# An antibody Fv against a Natronoarchaeum DUF7344 protein

The target was a DUF7344 domain-containing protein from Natronoarchaeum, possibly a single domain of it.

Target: MIPAHDILDALAHGRRRNVCEVVAAAEREFLPLEEVSERVASRDHDGADPQTVRVELHHVHLPKLDDAGLLEYDHELNTVRYESDPVVESIADGAEPLEAARALTDAE

Starting Fv: VH: EVHLLESGGNLVQPGGSLRLSCAASGFTLSDYSSSWVRQAPGKGLEWVSGVSWRMKRKDYADAVKGRFTITRDNSKNTLYLQMNSLRAEDTAIYYCAKKEQLRKGLAMDSWGQGTLVTVSS VL: DIQMTQSPSSLSASVGDRVTITCQASQDISIYLAWYQQKPGKAPELRIYDASNLHTGVPSRFSGSGSGTDFTFTISSLQPEDIATYYCQQDYTNKYTFGPGTKVDIK

A model of the two together, with the target as the first chain:
Amino acid sequence: MIPAHDILDALAHGRRRNVCEVVAAAEREFLPLEEVSERVASRDHDGADPQTVRVELHHVHLPKLDDAGLLEYDHELNTVRYESDPVVESIADGAEPLEAARALTDAE
Amino acid sequence: EVHLLESGGNLVQPGGSLRLSCAASGFTLSDYSSSWVRQAPGKGLEWVSGVSWRMKRKDYADAVKGRFTITRDNSKNTLYLQMNSLRAEDTAIYYCAKKEQLRKGLAMDSWGQGTLVTVSS
Amino acid sequence: DIQMTQSPSSLSASVGDRVTITCQASQDISIYLAWYQQKPGKAPELRIYDASNLHTGVPSRFSGSGSGTDFTFTISSLQPEDIATYYCQQDYTNKYTFGPGTKVDIK
Repeated sequence: MIPAHDILDALAHGRRRNVCEVVAAAEREFLPLEEVSERVASRDHDGADPQTVRVELHHVHLPKLDDAGLLEYDHELNTVRYESDPVVESIADGAEPLEAARALTDAE
Repeated sequence: EVHLLESGGNLVQPGGSLRLSCAASGFTLSDYSSSWVRQAPGKGLEWVSGVSWRMKRKDYADAVKGRFTITRDNSKNTLYLQMNSLRAEDTAIYYCAKKEQLRKGLAMDSWGQGTLVTVSS
Repeated sequence: DIQMTQSPSSLSASVGDRVTITCQASQDISIYLAWYQQKPGKAPELRIYDASNLHTGVPSRFSGSGSGTDFTFTISSLQPEDIATYYCQQDYTNKYTFGPGTKVDIK
């Protein structure tokens, strides 16, 4: 079980929230890092360079999301695996990080 | 050696039910996503249903949604397809298939031999 | 759902001929397309994944190309064992769809 504050920390950064939106919208179990980076960069208001985004996702953001149990990231293959996660889907539906973290506690 | 063996195909009447099994050997089924694909006699391939490797996501073709249920028993290393409210157009050979894990996309890289389901009066 | 078409529906060619099959998707599917070979009475077998990559053990006479909506599968020198029906299949989404198939025969 992942503690709620670890979920909140994983969702504290806008690029990590954008990753959640990207993987949920793709409806595909597997995405290469390059595709995730391009889609995340296109969502960034500041017009971020996809190569800069790629470097940050590889070294920082995808490992943090993986550590929080929200998705799986394979460092050797540079691939993201995602099936479904109530926190990720909540963020993709427009919830704030605190609201999304509460999705885990809805279970009785 | 990766191997998939379907069973449970039979002759059933319209409205009937049937459960197909797909026993996997040579690999752990829960490490991979899996699918059922069918082929009506003399026709092409039609994807029926899929399940993600930890079963958090299940998907169904529109033609079978609400009537078919994909499940998996990890202790038996076996994939199942529960088919209810069967119709004549469900007559087909049913294949199970393993999806490639990460490195080669989501293509179905191993298939069973198929099991025949016939829905007829 | 993403619709897939194939052309031609069938063909006959001589041993050694170059054979080309095309597949079209109803929307941009990037490179997320696979090609399967199904010999008579057998289960399908994966030949090409991600539009152009040969699956392990597939002879080099098989190739694939394309992206977006238009894809091509080629057998550079047709052999007798290549008699089969060939299907394209998109895996752009988790709800897969197949093309209708192309039957390849030897003259």

The site spanned loop residues Glu27, Arg28, Glu29 and Glu83, strand residues including Phe30, Pro32, Glu72 and Arg81, and helical Glu35 and Arg39. Antibody residues are marked heavy or light and numbered sequentially along each chain. All structures were modelled, and every binding outcome was predicted from them, not measured.

## Heavy loops at Glu83 and Phe30

Candidate 1 carried heavy W53I in CDR-H2, where tryptophan had rested against target Glu29, Arg81 and Glu83. After this swap, predicted affinity was higher, and the candidate became the current lead. Isoleucine touched Phe30 and made backbone hydrogen bonds with Glu29 and Glu83. Two salt bridges elsewhere disappeared, but the smaller side chain may have let the loop sit closer.

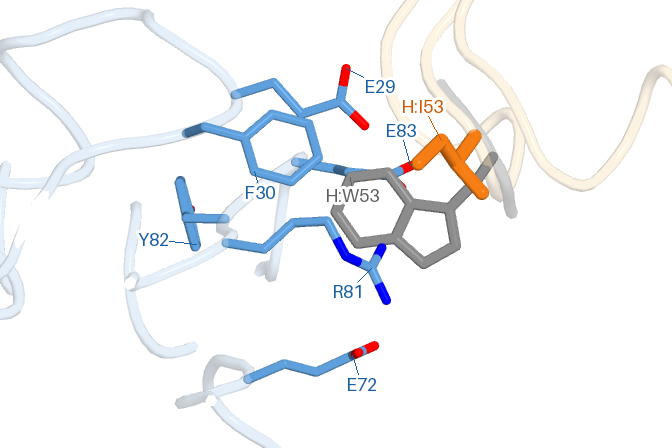
Heavy W53I near target Glu29, Phe30, Arg81 and Glu83, with the old side chain gray, the new one orange and target residues blue. Here and below, any dashes link polar atoms that lie close in one sampled model; only those that persist from model to model count as bonds in the text.

Candidate 2 combined heavy R103G and L106V in CDR-H3. The arginine had no lasting target contact, and the leucine lay against target Phe30. This binder was predicted to engage more tightly than the current lead and replaced it. Valine kept the nonpolar contact and glycine made none. Light Tyr32 gained a hydrogen bond to target Arg28, while light Asp91 lost one and heavy Ile53 left Phe30. Neither swap could be credited alone.

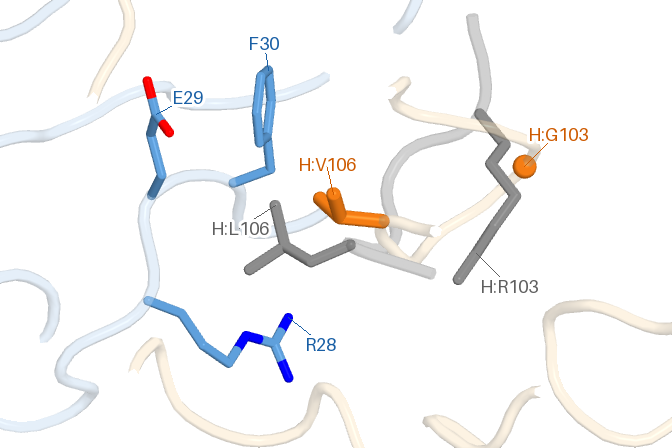
Heavy L106V and R103G, with target Arg28, Glu29 and Phe30.

Candidate 3 paired heavy R57M with light D91Y. The arginine had touched target Glu83 and formed a salt bridge with Glu27, while the aspartate grazed Arg28. The prediction pointed to a large loss in affinity, and both swaps were dropped. Methionine retained only Glu83, and tyrosine made no lasting contact. The missing charge pair was a plausible cause, although the bulky tyrosine could also have contributed.

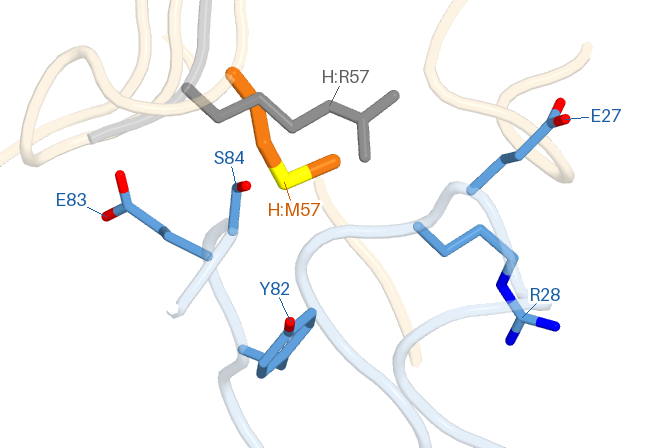
Heavy R57M, with target Glu27, Arg28 and Glu83.

Candidate 4 introduced heavy R54W and light Y92R. The arginine had paired with target Glu72 and contacted Glu83, while the tyrosine brushed Ala26, Arg28 and Arg39. After these swaps, computed affinity was lower, so the current lead stood. Tryptophan lay against Glu72, Arg81 and Glu83 but could form no salt bridge. The new arginine paired with Glu35 yet sat near Arg28 and Arg39. Lost attraction, added repulsion or both may have been responsible.

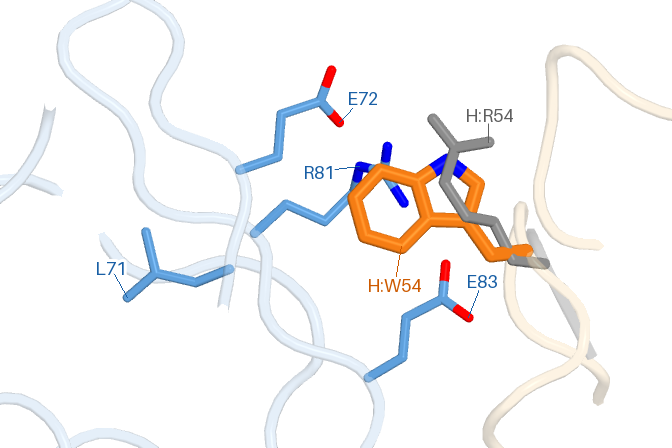
Heavy R54W, with target Glu72, Arg81 and Glu83.

Candidate 5 carried heavy S52T and Q101L. The serine had hydrogen-bonded to target Glu83, and the glutamine had touched Phe30 and hydrogen-bonded to Thr79. This binder was expected to hold the target more tightly and became the current lead. Threonine kept the Glu83 bond and also reached Glu29, while leucine gave up Thr79 but stayed on Phe30. The extra methyl group or a more hydrophobic partner for the ring could have explained the gain.

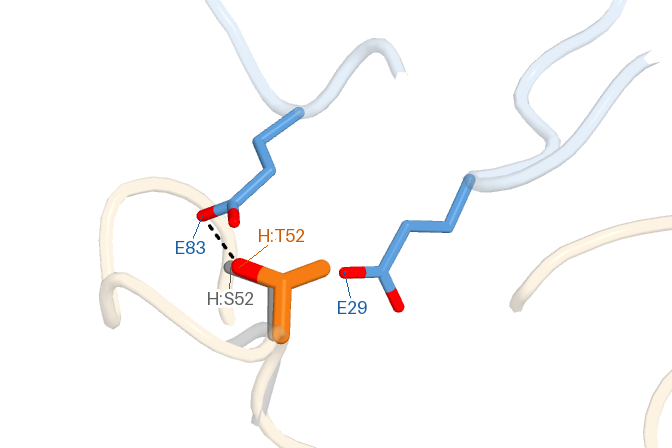
Heavy S52T, with target Glu29 and Glu83.

Candidate 6 combined heavy M55G and V106N. The methionine had bonded to target Glu83 through its backbone, and the valine had rested on Phe30. The models indicated a steep fall in affinity, and neither swap was kept. Glycine preserved the backbone bond, but asparagine only skimmed Arg28, Glu29 and Phe30, and heavy Ile53 lost its Arg81 and Glu83 contacts. A polar amide may have been a poor neighbor for the ring.

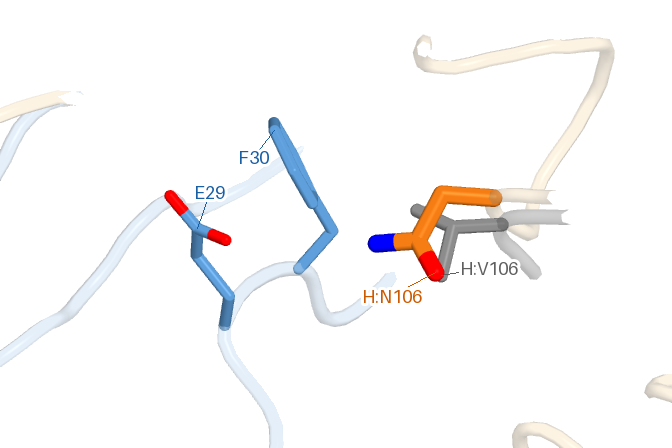
Heavy V106N, with target Glu29 and Phe30.

Candidate 7 joined heavy V106N, again replacing the valine on target Phe30, with light S30L, at a CDR-L1 serine lacking stable contacts. With this pair, predicted affinity was much lower, and the candidate was set aside. Asparagine again made only glancing contacts, leucine grazed Glu35 and Arg39, and heavy Lys104 left Pro32. Suspicion fell on the swap shared with candidate 6.

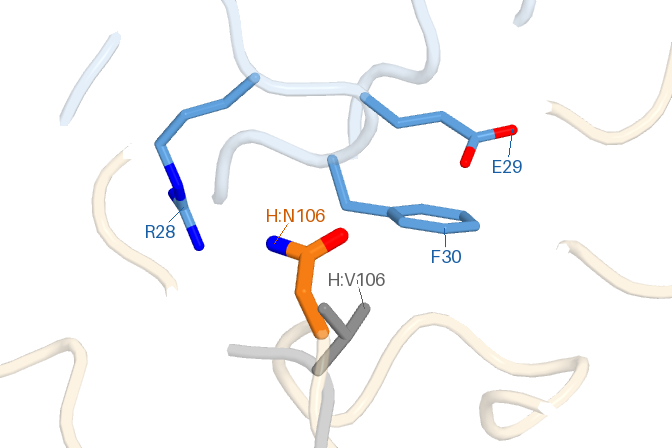
Heavy V106N, with target Arg28, Glu29 and Phe30.

Candidate 8 changed only the valine against target Phe30, through heavy V106N. It was predicted to bind far less tightly than the current lead and was discarded. Asparagine did contact Arg28 and Phe30, but heavy Leu101 lost Phe30, heavy Lys104 lost Pro32 and heavy Arg57 lost Glu83. Two added salt bridges did not compensate. This swap therefore sufficed for the loss, probably by unsettling a hydrophobic cluster.

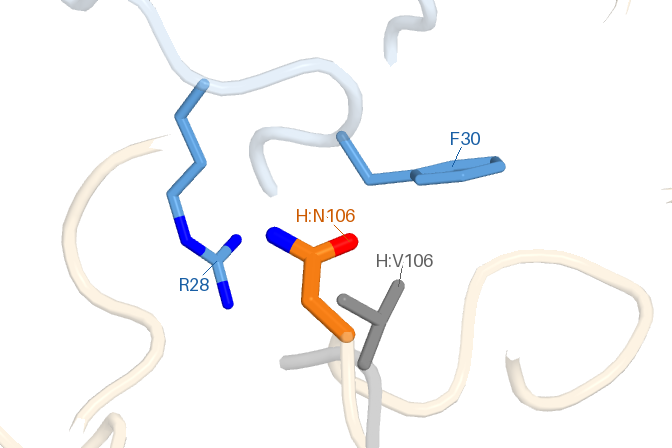
Heavy V106N, with target Arg28 and Phe30.

## Pro32 and the CDR-L3 contacts

Candidate 9 carried heavy K104Y, where lysine had leaned on target Pro32. The modelled result was no real difference in affinity, so lysine stayed. Tyrosine made the same contact, suggesting that an aromatic ring and lysine's hydrocarbon stem served equally well against proline.

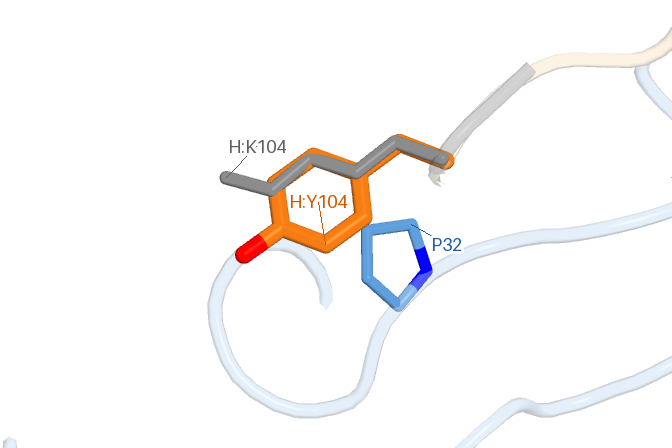
Heavy K104Y, with target Pro32.

Candidate 10 paired heavy V106N with light D91P, replacing the valine on target Phe30 and the aspartate grazing Arg28. After both swaps, computed affinity was far lower, and neither was retained. Asparagine scarcely reached Phe30, proline made no lasting contact, and heavy Lys104 again left Pro32. The asparagine alone could have accounted for this result.

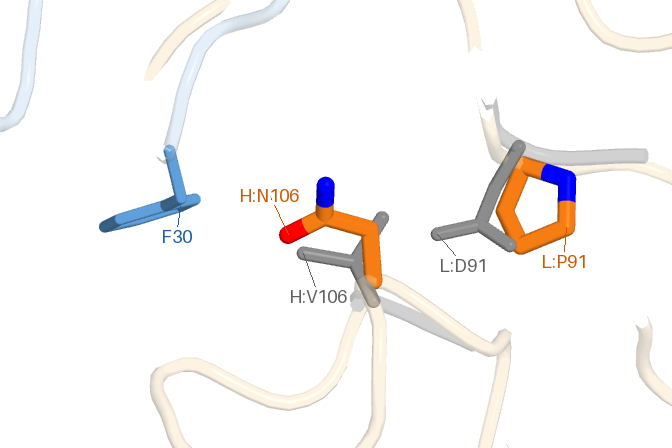
Heavy V106N and light D91P, with target Phe30.

Candidate 11 combined heavy K56R and light N94H. The lysine had touched target Glu83 and bonded to it through its backbone. The asparagine had touched Arg28 and hydrogen-bonded to the backbones of Glu27 and Glu29. This binder was predicted to engage about as tightly as the current lead, which remained. Arginine reproduced lysine's contacts. Histidine kept the backbone-to-backbone bond with Glu27 and lay along Glu27, Arg28 and Glu29, perhaps offsetting the other lost bonds.

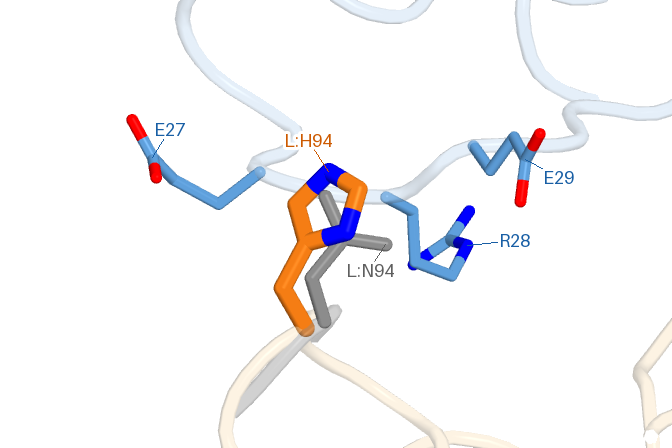
Light N94H, with target Glu27, Arg28 and Glu29.

## Around the rim of the interface

Candidate 12 carried heavy M55G and light S30L. The methionine's backbone had bonded to target Glu83, while the serine had no stable partner. The prediction suggested essentially unchanged affinity, and the pair was not adopted. Glycine kept the bond, which needed no side chain, and leucine merely brushed Glu35 and Arg39. This further implicated V106N in candidates 6 and 7.

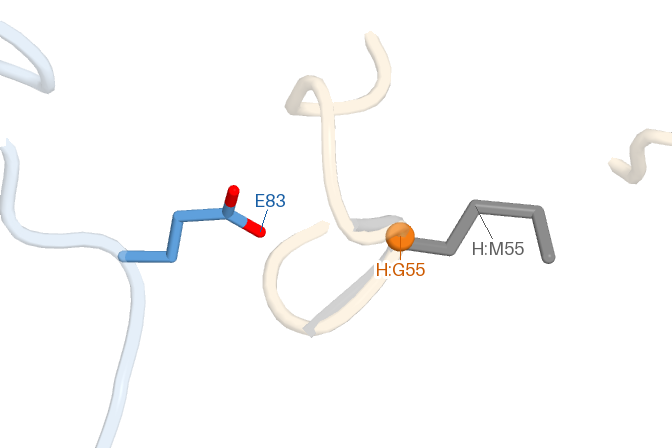
Heavy M55G, with target Glu83.

Candidate 13 contained only light D91P, at the aspartate grazing target Arg28. After the swap, expected affinity was about the same, and aspartate was retained. Proline also grazed Arg28, and light Tyr92 settled against that residue. The negative charge thus appeared dispensable.

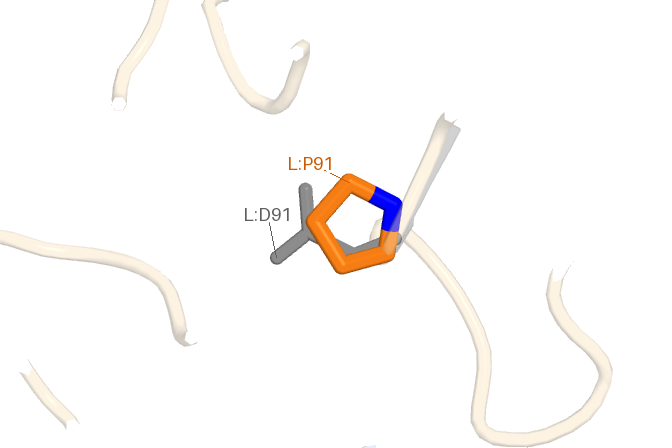
Light D91P, with no target residue near enough to be drawn.

Candidate 14 introduced heavy K99L. This lysine had paired with target Glu29 in the starting design but had no lasting contact in the current lead. The binder was modelled to engage about as tightly as before and was not taken forward. Leucine also stayed clear of the target, which probably explained the indifference.

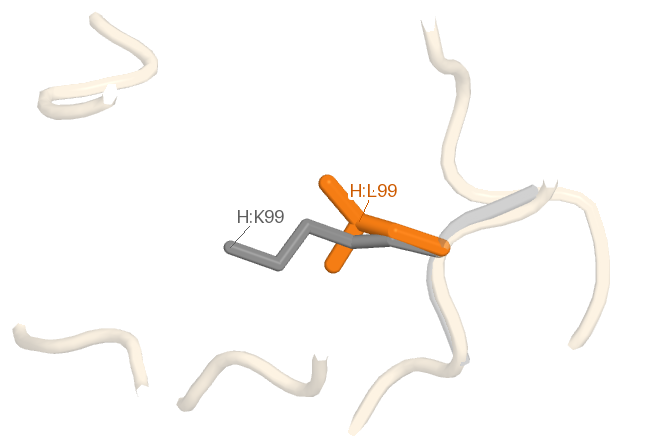
Heavy K99L, with no target residue in drawing range.

Candidate 15 carried light H55Y in CDR-L2, where histidine had no stable target contact. The models implied no meaningful change in affinity, and the current lead stood. Tyrosine likewise found no partner, consistent with a position outside the interface.

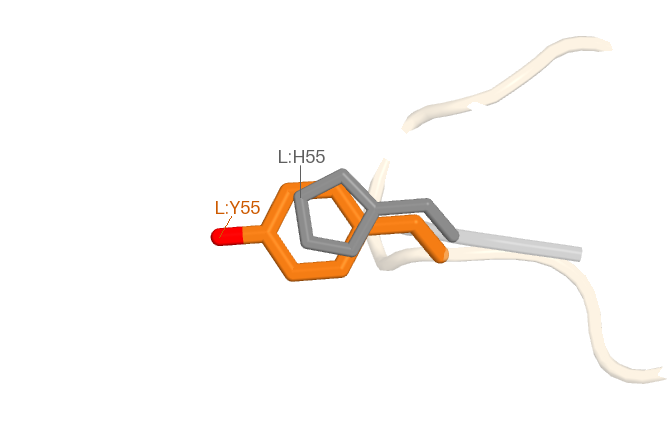
Light H55Y, with no target residue close enough to show.

## The resulting interface

Candidate 5 was the best design overall, carrying heavy S52T, W53I, Q101L, R103G and L106V. Its interface was confidently modelled, and its predicted binding was far stronger than that of the starting Fv.

Final Fv: VH: EVHLLESGGNLVQPGGSLRLSCAASGFTLSDYSSSWVRQAPGKGLEWVSGVTIRMKRKDYADAVKGRFTITRDNSKNTLYLQMNSLRAEDTAIYYCAKKELLGKGVAMDSWGQGTLVTVSS VL: DIQMTQSPSSLSASVGDRVTITCQASQDISIYLAWYQQKPGKAPELRIYDASNLHTGVPSRFSGSGSGTDFTFTISSLQPEDIATYYCQQDYTNKYTFGPGTKVDIK

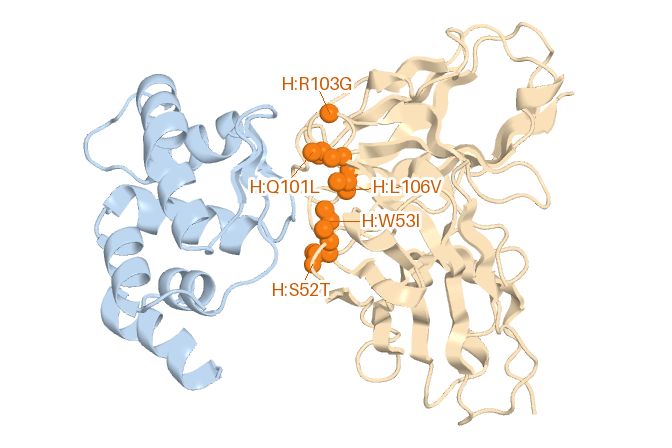
The whole final complex, with the target pale blue, the binder pale orange and side chains differing from the start as orange spheres.

The predictions favored nonpolar side chains against target Phe30, supplied by heavy Val106 and Leu101. Around target Glu29 and Glu83, they favored isoleucine over tryptophan at heavy 53, within a loop that bound Glu83 through the hydroxyl of heavy Thr52 and the backbone of heavy 53 to 56. Heavy Arg54 and Arg57 complemented target Glu72 and Glu27 and appeared worth keeping, although neither was changed alone. Light Tyr32 hydrogen-bonded to target Arg28 and Glu35, and the backbone of light 94 held Glu27.

Heavy 55, 56, 99 and 104 and light 30, 55 and 94 tolerated the swaps tried, as light 91 tolerated proline, without predicted gain. The clearest thing to avoid was polar asparagine at heavy 106. Less certainly, the predictions disfavored removing either CDR-H2 arginine or placing positive charge beside target Arg28 and Arg39.